Client: The target is a short chain dehydrogenase-like proteobacteria domain-containing protein from Sphingomonadales.

Target sequence: MTILRVEGLPEGALDAAAAFHTIWLPRALAQLPPRSGEGDHAQHGGGESPSRESPPPAAAPPPPPRAGEDLVIVFPPATHEHRGWRLAAVQNLARVAAPLRVNGIAANDETAIARTLAFLQDAPGVTGQVLEVGPR

Starting binder: SIKNTVIKYLKFMAENVEDEEIKKVLEKYIKIFESKKKISPKELLKIGKELDNKVDAIAKRKNIDFALSVAEQILKLLPLEQQ

Predicted starting complex, target first:
Amino acid sequence: MTILRVEGLPEGALDAAAAFHTIWLPRALAQLPPRSGEGDHAQHGGGESPSRESPPPAAAPPPPPRAGEDLVIVFPPATHEHRGWRLAAVQNLARVAAPLRVNGIAANDETAIARTLAFLQDAPGVTGQVLEVGPR
Amino acid sequence: SIKNTVIKYLKFMAENVEDEEIKKVLEKYIKIFESKKKISPKELLKIGKELDNKVDAIAKRKNIDFALSVAEQILKLLPLEQQ
């Protein structure tokens, strides 16, 4: 399970959503396996490709790193106005990452974060949720 | 099963939510899901939407940082079983 800790967002919901999508969304996507059709995005004009081919591996490759891991985004606690954009962002990431799971945790207590991560490991069907967890 | 996943998630959230009003709603819906031994995907989704709406109304009114998307979770799990 890969953890992305979000910090430094502006207080206002519009500005925070914009900053998340500009700064943190690319980092979240980088933690996920390449999306289907990734190479197609790199080609403009259709007919002109780089002529260089990737060479085959020269030796038996090491086992791949785990072929993508579930992602958890840790948000700082926020007011209700942030609920909509955080949930939508996590849901959209969960859709593109499927069958990998993407969830959010809204907490500032490390014990609460650890408890929620353990829950998510034991609940493989849970995805696209933002779990707001206080100290216990 | 989809129902069992939802129940497990709701139990975790009920144990960890600070707001008593939201907690009582979660506990009520856990009992509703547990009471239905056989539930159609359509009814599961309907009940999930009802729960999401009730929790959203409370969180909005009390300005609570709480999000629940059970209906979306059900929709995501349906393709894994069957349409």

Consultant: Every structure and outcome here is a computed prediction, not a measurement.

Client: Would Met13Arg + Glu18Phe + Lys60Glu + Gln73Asn be worth keeping in the binder? On the target, Met13 touches Leu131, Glu18 grazes Gly134 and Pro135, Lys60 meets His80, and Gln73 contacts Val126 and Thr127.

Consultant: Yes, predicted binding improves greatly, making this the baseline. Arg13 adds a salt bridge to target Glu132, while Glu60 pairs with target Arg83 and hydrogen-bonds to His80. Phe18 rests on target Arg136, and Asn73 on Thr127 and Gly128. Charge matching probably helps, though no single change can be credited.

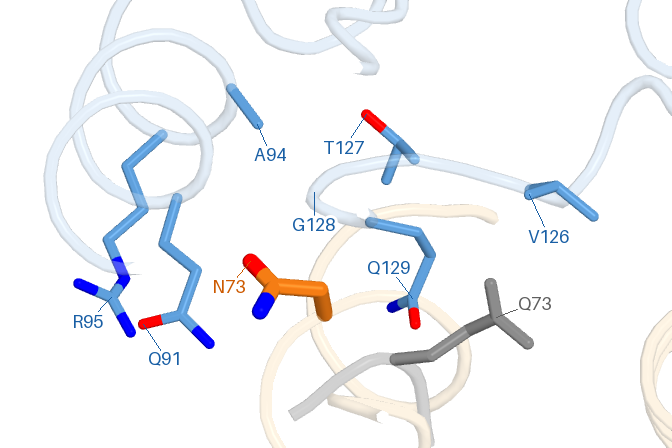
Gln73Asn near target Val126, Thr127 and Gly128, with the old side chain gray, the new one orange and target residues blue. Dashes in these pictures mark polar contacts in a single prediction; a bond that most other predictions lack is treated as absent in the text.

Client: Is Ile74Tyr favourable? Ile74, in the binder's fourth helix, lies against target Val126 and Gln129.

Consultant: Neutral by prediction, so the baseline stands. Tyr74 finds no lasting contact, suggesting the isoleucine's packing contributes little.

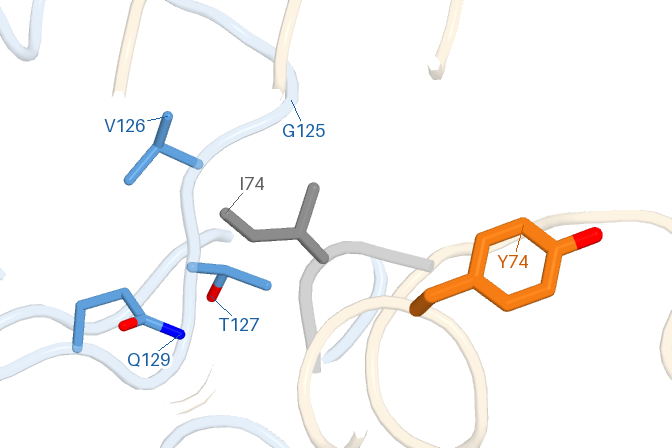
Ile74Tyr near target Val126 and Gln129.

Client: Up, down or flat for Phe18Glu + Lys46Glu + Asn63Asp + Ser69Asp? Phe18 touches target Arg136, Lys46 nothing steadily, and Asn63 target His80. Ser69 hydrogen-bonds to target Gln91 and Gln129.

Consultant: Sharply down in the model, so they are dropped. Glu18 loses its partner, Glu46 has none, and both aspartates keep the earlier contacts. The added negative charge may be costly, but the contacts single out no cause.

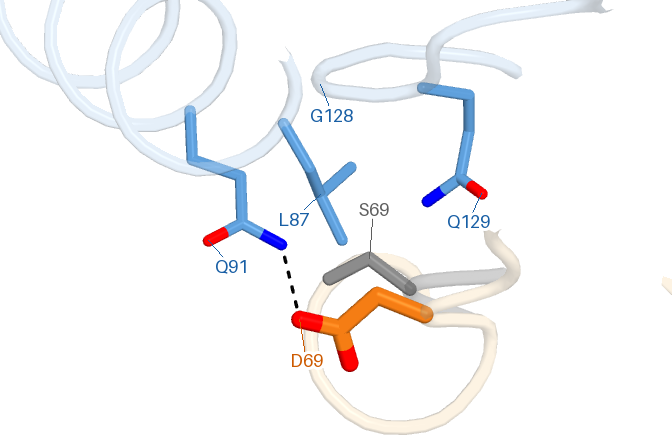
Ser69Asp near target Leu87, Gln91 and Gln129.

Client: Would Leu77Val be worth adopting? Leu77, in the fourth helix, sits against target Ala94, Arg95 and Thr127.

Consultant: Not especially; predicted binding barely moves, and leucine stays. The shorter valine loses those contacts, so they seem dispensable.

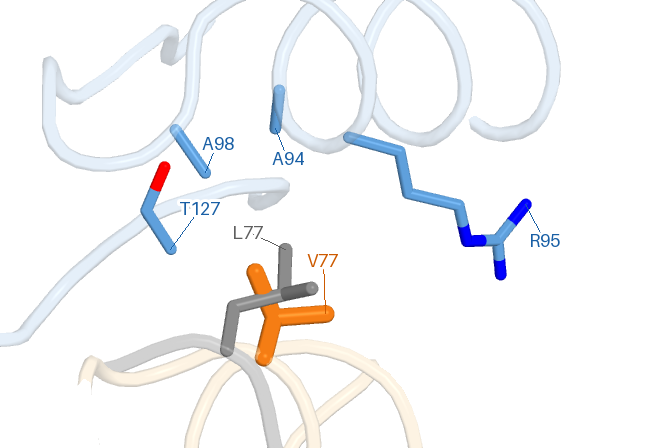
Leu77Val near target Ala94, Arg95 and Thr127.

Client: Is Arg13Met + Glu60Lys + Ser69Asp + Asn73Met favourable? Arg13 and Glu60 pair with target Glu132 and Arg83, Ser69 bonds to target Gln91 and Gln129, and Asn73 touches target Thr127 and Gly128.

Consultant: No, it is predicted to be strongly unfavourable, and is discarded. The binder shifts, Met73 meets target Val126, and Asp69 keeps the serine's bonds. Both salt bridges vanish, a plausible but unisolated cause.

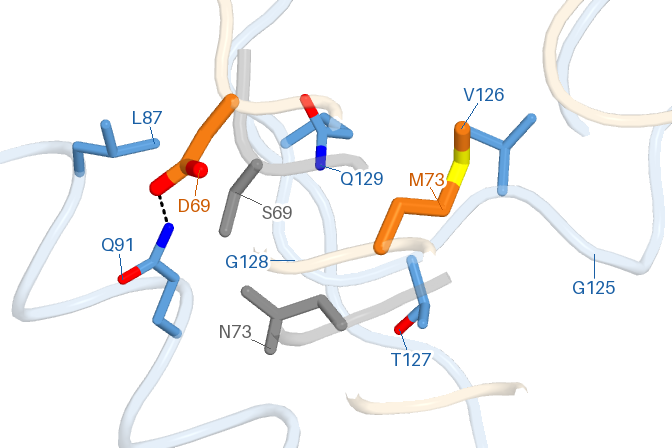
Ser69Asp + Asn73Met near target Gln91, Val126 and Gln129.

Client: Up, down or flat for Tyr9Val + Ala67Arg + Leu77Met + Leu78Phe? On the target, Tyr9 touches Phe119, Val126, Gln129 and Leu131; Ala67 meets Arg83; Leu77 meets Ala94, Arg95 and Thr127; and Leu78 reaches Pro99, Arg101 and Thr127.

Consultant: Far down, as computed, so none is kept. Val9 retains only target Val126, and Arg67 brings positive charge beside target Arg83. Met77 still packs, while Phe78 hardly makes contact. Lost aromatic packing and charge repulsion could both contribute.

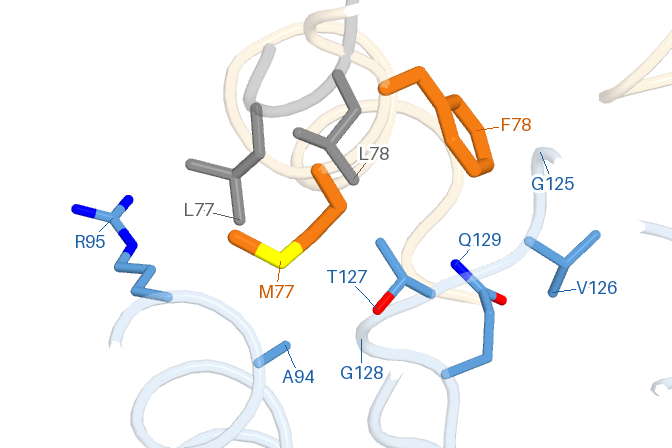
Leu77Met + Leu78Phe near target Arg95, Val126 and Thr127, with the old binder laid onto the new pose.

Client: Would Phe66Met be worth keeping? This loop residue hydrogen-bonds to target Arg83 through its backbone.

Consultant: Not especially; expected binding is about the same, and the baseline holds. Met66 touches target Glu132 and keeps the backbone bond, which presumably needs no aromatic ring.

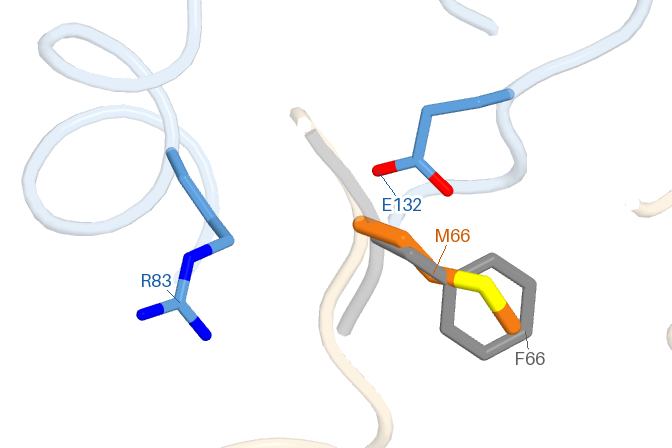
Phe66Met near target Arg83 and Glu132.

Client: Is Ile74Leu, at the contact with target Val126 and Gln129, favourable?

Consultant: It is modelled as neutral, so isoleucine stays. Leu74 keeps only target Val126. As with tyrosine, the position appears tolerant.

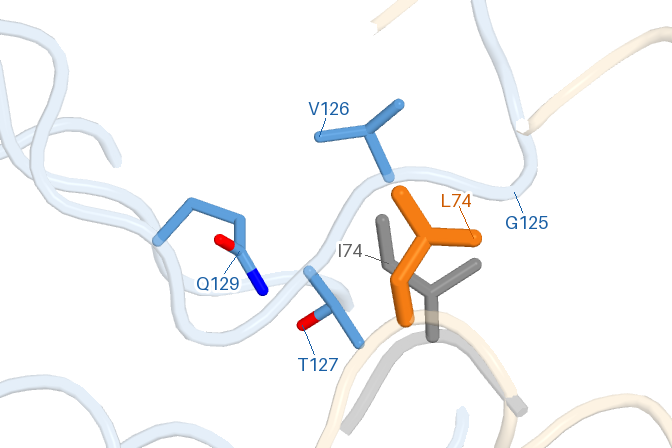
Ile74Leu near target Val126 and Gln129.

Client: Up, down or flat for Glu60Pro? Glu60, in the third helix, bonds to target His80 and pairs with Arg83.

Consultant: Down, by prediction, so glutamate stays. Proline only brushes target Arg83. Losing both polar interactions probably hurts, and proline may also disturb the helix.

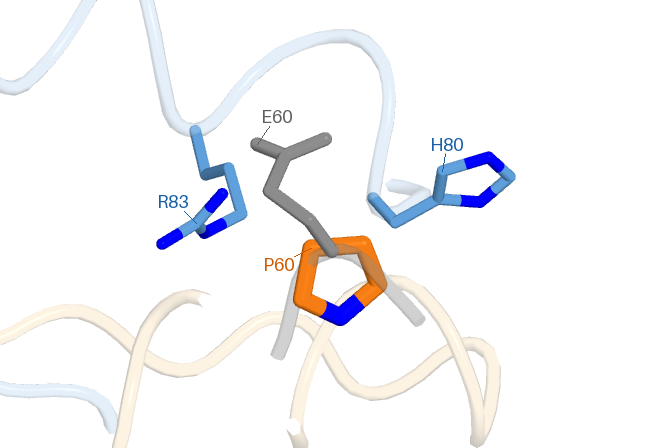
Glu60Pro near target His80 and Arg83.

Client: Would Phe12Trp + Phe66His + Ile74His + Leu77Val be worth adopting? On the target, Phe12 covers Thr116, Phe119, Leu131 and Val133; Phe66 bonds to Arg83; Ile74 touches Val126 and Gln129; and Leu77 touches Ala94, Arg95 and Thr127.

Consultant: No, predicted binding declines, and the baseline remains. Trp12 covers the same patch, but the other three make only faint contact, and binder Glu60 loses its salt bridge. Leu77Val was neutral alone, so the cost probably involves the others.

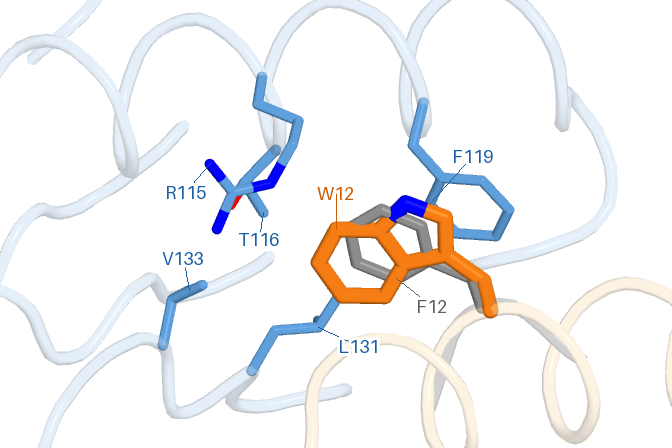
Phe12Trp near target Thr116, Phe119, Leu131 and Val133.

Client: Is Ala67Ser favourable? This loop alanine rests against target Arg83.

Consultant: Yes, favourable in the prediction, and it becomes the baseline. Ser67 hydrogen-bonds to the backbone of target Val130, and to Glu132 through both side chain and backbone. A small hydroxyl seems suited to the polar groups along this target strand.

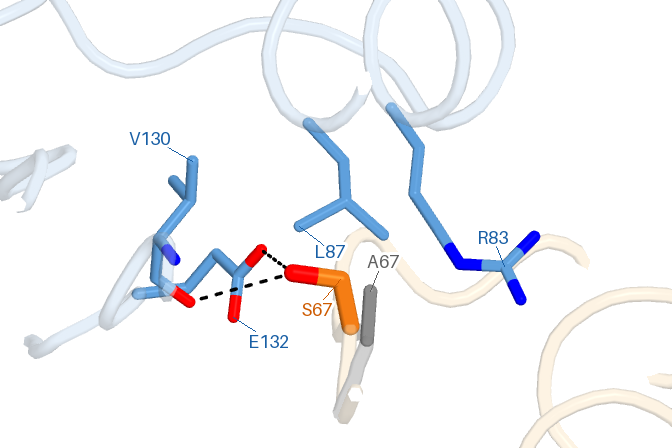
Ala67Ser near target Arg83, Val130 and Glu132.

Client: Up, down or flat for Ser69Tyr? In the same loop, Ser69 touches target Leu87 and bonds to Gln91 and Gln129.

Consultant: Steeply down, as modelled, so serine stays. Tyr69 keeps the other contacts but loses the bond to target Gln91, and binder Glu60 loses its polar interactions. The ring may be too bulky for the loop to seat properly.

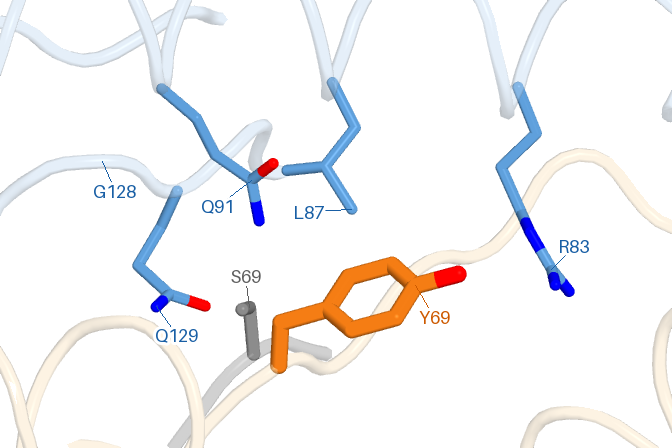
Ser69Tyr near target Leu87, Gln91 and Gln129.

Client: Would Arg13Asp be worth keeping? Arg13, in the first helix, lies on target Leu131 and pairs with Glu132.

Consultant: No, predicted binding falls drastically, and arginine stays. The model cannot place this binder reliably, so its contacts are unknown. Aspartate would plausibly repel target Glu132.

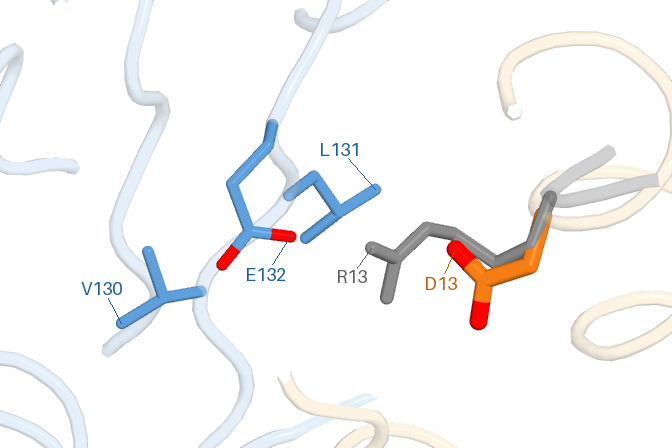
Arg13Asp near target Leu131 and Glu132, with the variant laid onto the earlier design's pose.

Client: Is Glu60Lys + Asn63Asp + Ser69Asp + Pro79Lys favourable? On the target, Glu60 engages His80 and Arg83, Asn63 skims His80, and Ser69 contacts Leu87, Gln91 and Gln129. Pro79 has no regular partner.

Consultant: No, the prediction is heavily unfavourable, so they are dropped. Of the four, only Asp69 holds a contact, its backbone bond to target Gln129. Every design containing Asp69 fares badly, but always alongside other changes, here including a charge reversal facing target Arg83.

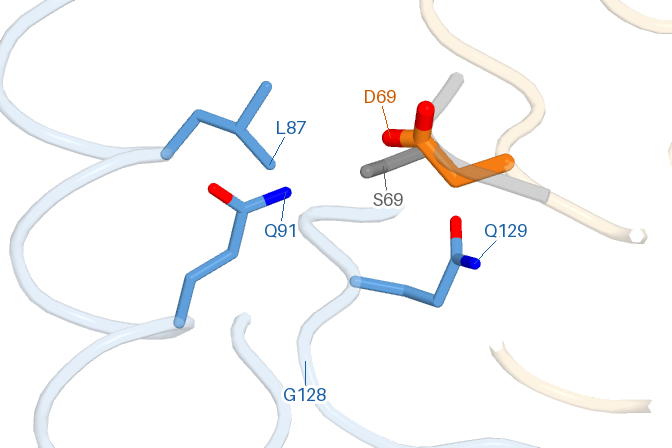
Ser69Asp near target Leu87, Gln91 and Gln129.

Client: Up, down or flat for Phe12Tyr + Arg13Val + Ile64Leu + Asp65Glu? On the target, Phe12 covers Arg115, Thr116, Phe119 and Leu131; Arg13 meets Leu131 and Glu132; Ile64's backbone bonds to His80; and Asp65 pairs with Arg86.

Consultant: Far down, by prediction, leaving the baseline unchanged. Tyr12 adds hydrogen bonds to target Thr116, Leu64 keeps its backbone bond, and Glu65 keeps its salt bridge. Val13 loses contact, making it the likeliest cause, though it is not isolated.

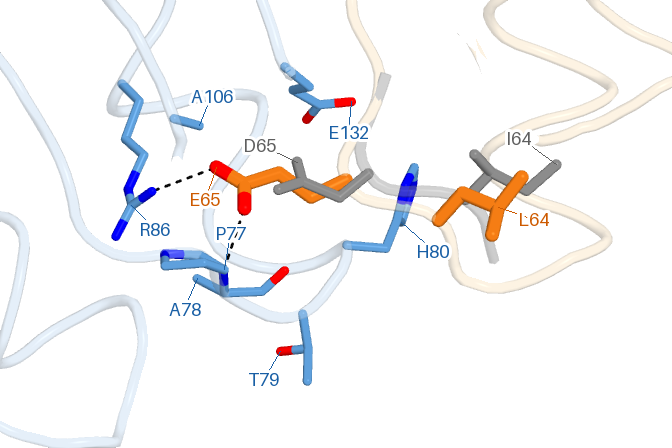
Asp65Glu + Ile64Leu near target Ala78, His80, Arg86 and Glu132.

Client: Would Leu68Met be worth adopting? This loop leucine only grazes target Gln129.

Consultant: Not especially; computed binding hardly changes, and leucine stays. Methionine makes the same faint contact, so it probably has little to add.

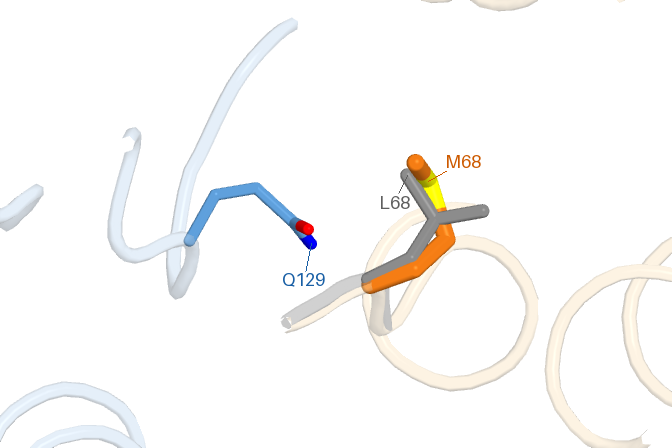
Leu68Met near target Gln129.

Client: Which design is best overall?

Consultant: The one carrying Met13Arg + Glu18Phe + Lys60Glu + Ala67Ser + Gln73Asn. It has a confidently modelled interface and is predicted to bind far better than the start.

Final binder: SIKNTVIKYLKFRAENVFDEEIKKVLEKYIKIFESKKKISPKELLKIGKELDNKVDAIAERKNIDFSLSVAENILKLLPLEQQ

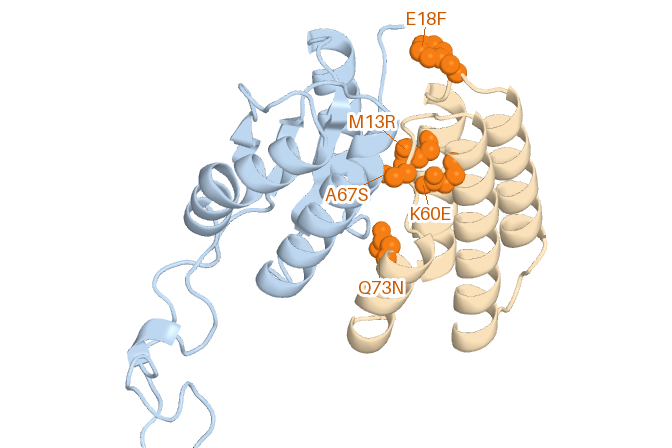
The whole final complex, with the target pale blue, the binder pale orange and side chains that differ from the start as orange spheres.

Client: What does this target want from a binder?

Consultant: The predictions favour matched charges: arginine at binder position 13 facing target Glu132, and glutamate at 60 facing His80 and Arg83. Binder Asp56 and Asp65 also pair with target Arg83 and Arg86. Aromatic Tyr9 and Phe12 cover the target's hydrophobic patch around Phe119 and Leu131, although neither is varied alone.

In the loop, they favour small hydroxyl side chains, with Ser67 bonding to target Val130 and Glu132, and Ser69 to Gln91. Binder positions 66, 68, 74 and 77 tolerate the single changes tried, without gain.

They argue against aspartate at 13, proline at 60 and a bulky ring at 69. Less certainly, since these appear only in combinations, avoid uncharged residues at 13, lysine at 60, arginine at 67, aspartate at 69 and shrinking Tyr9.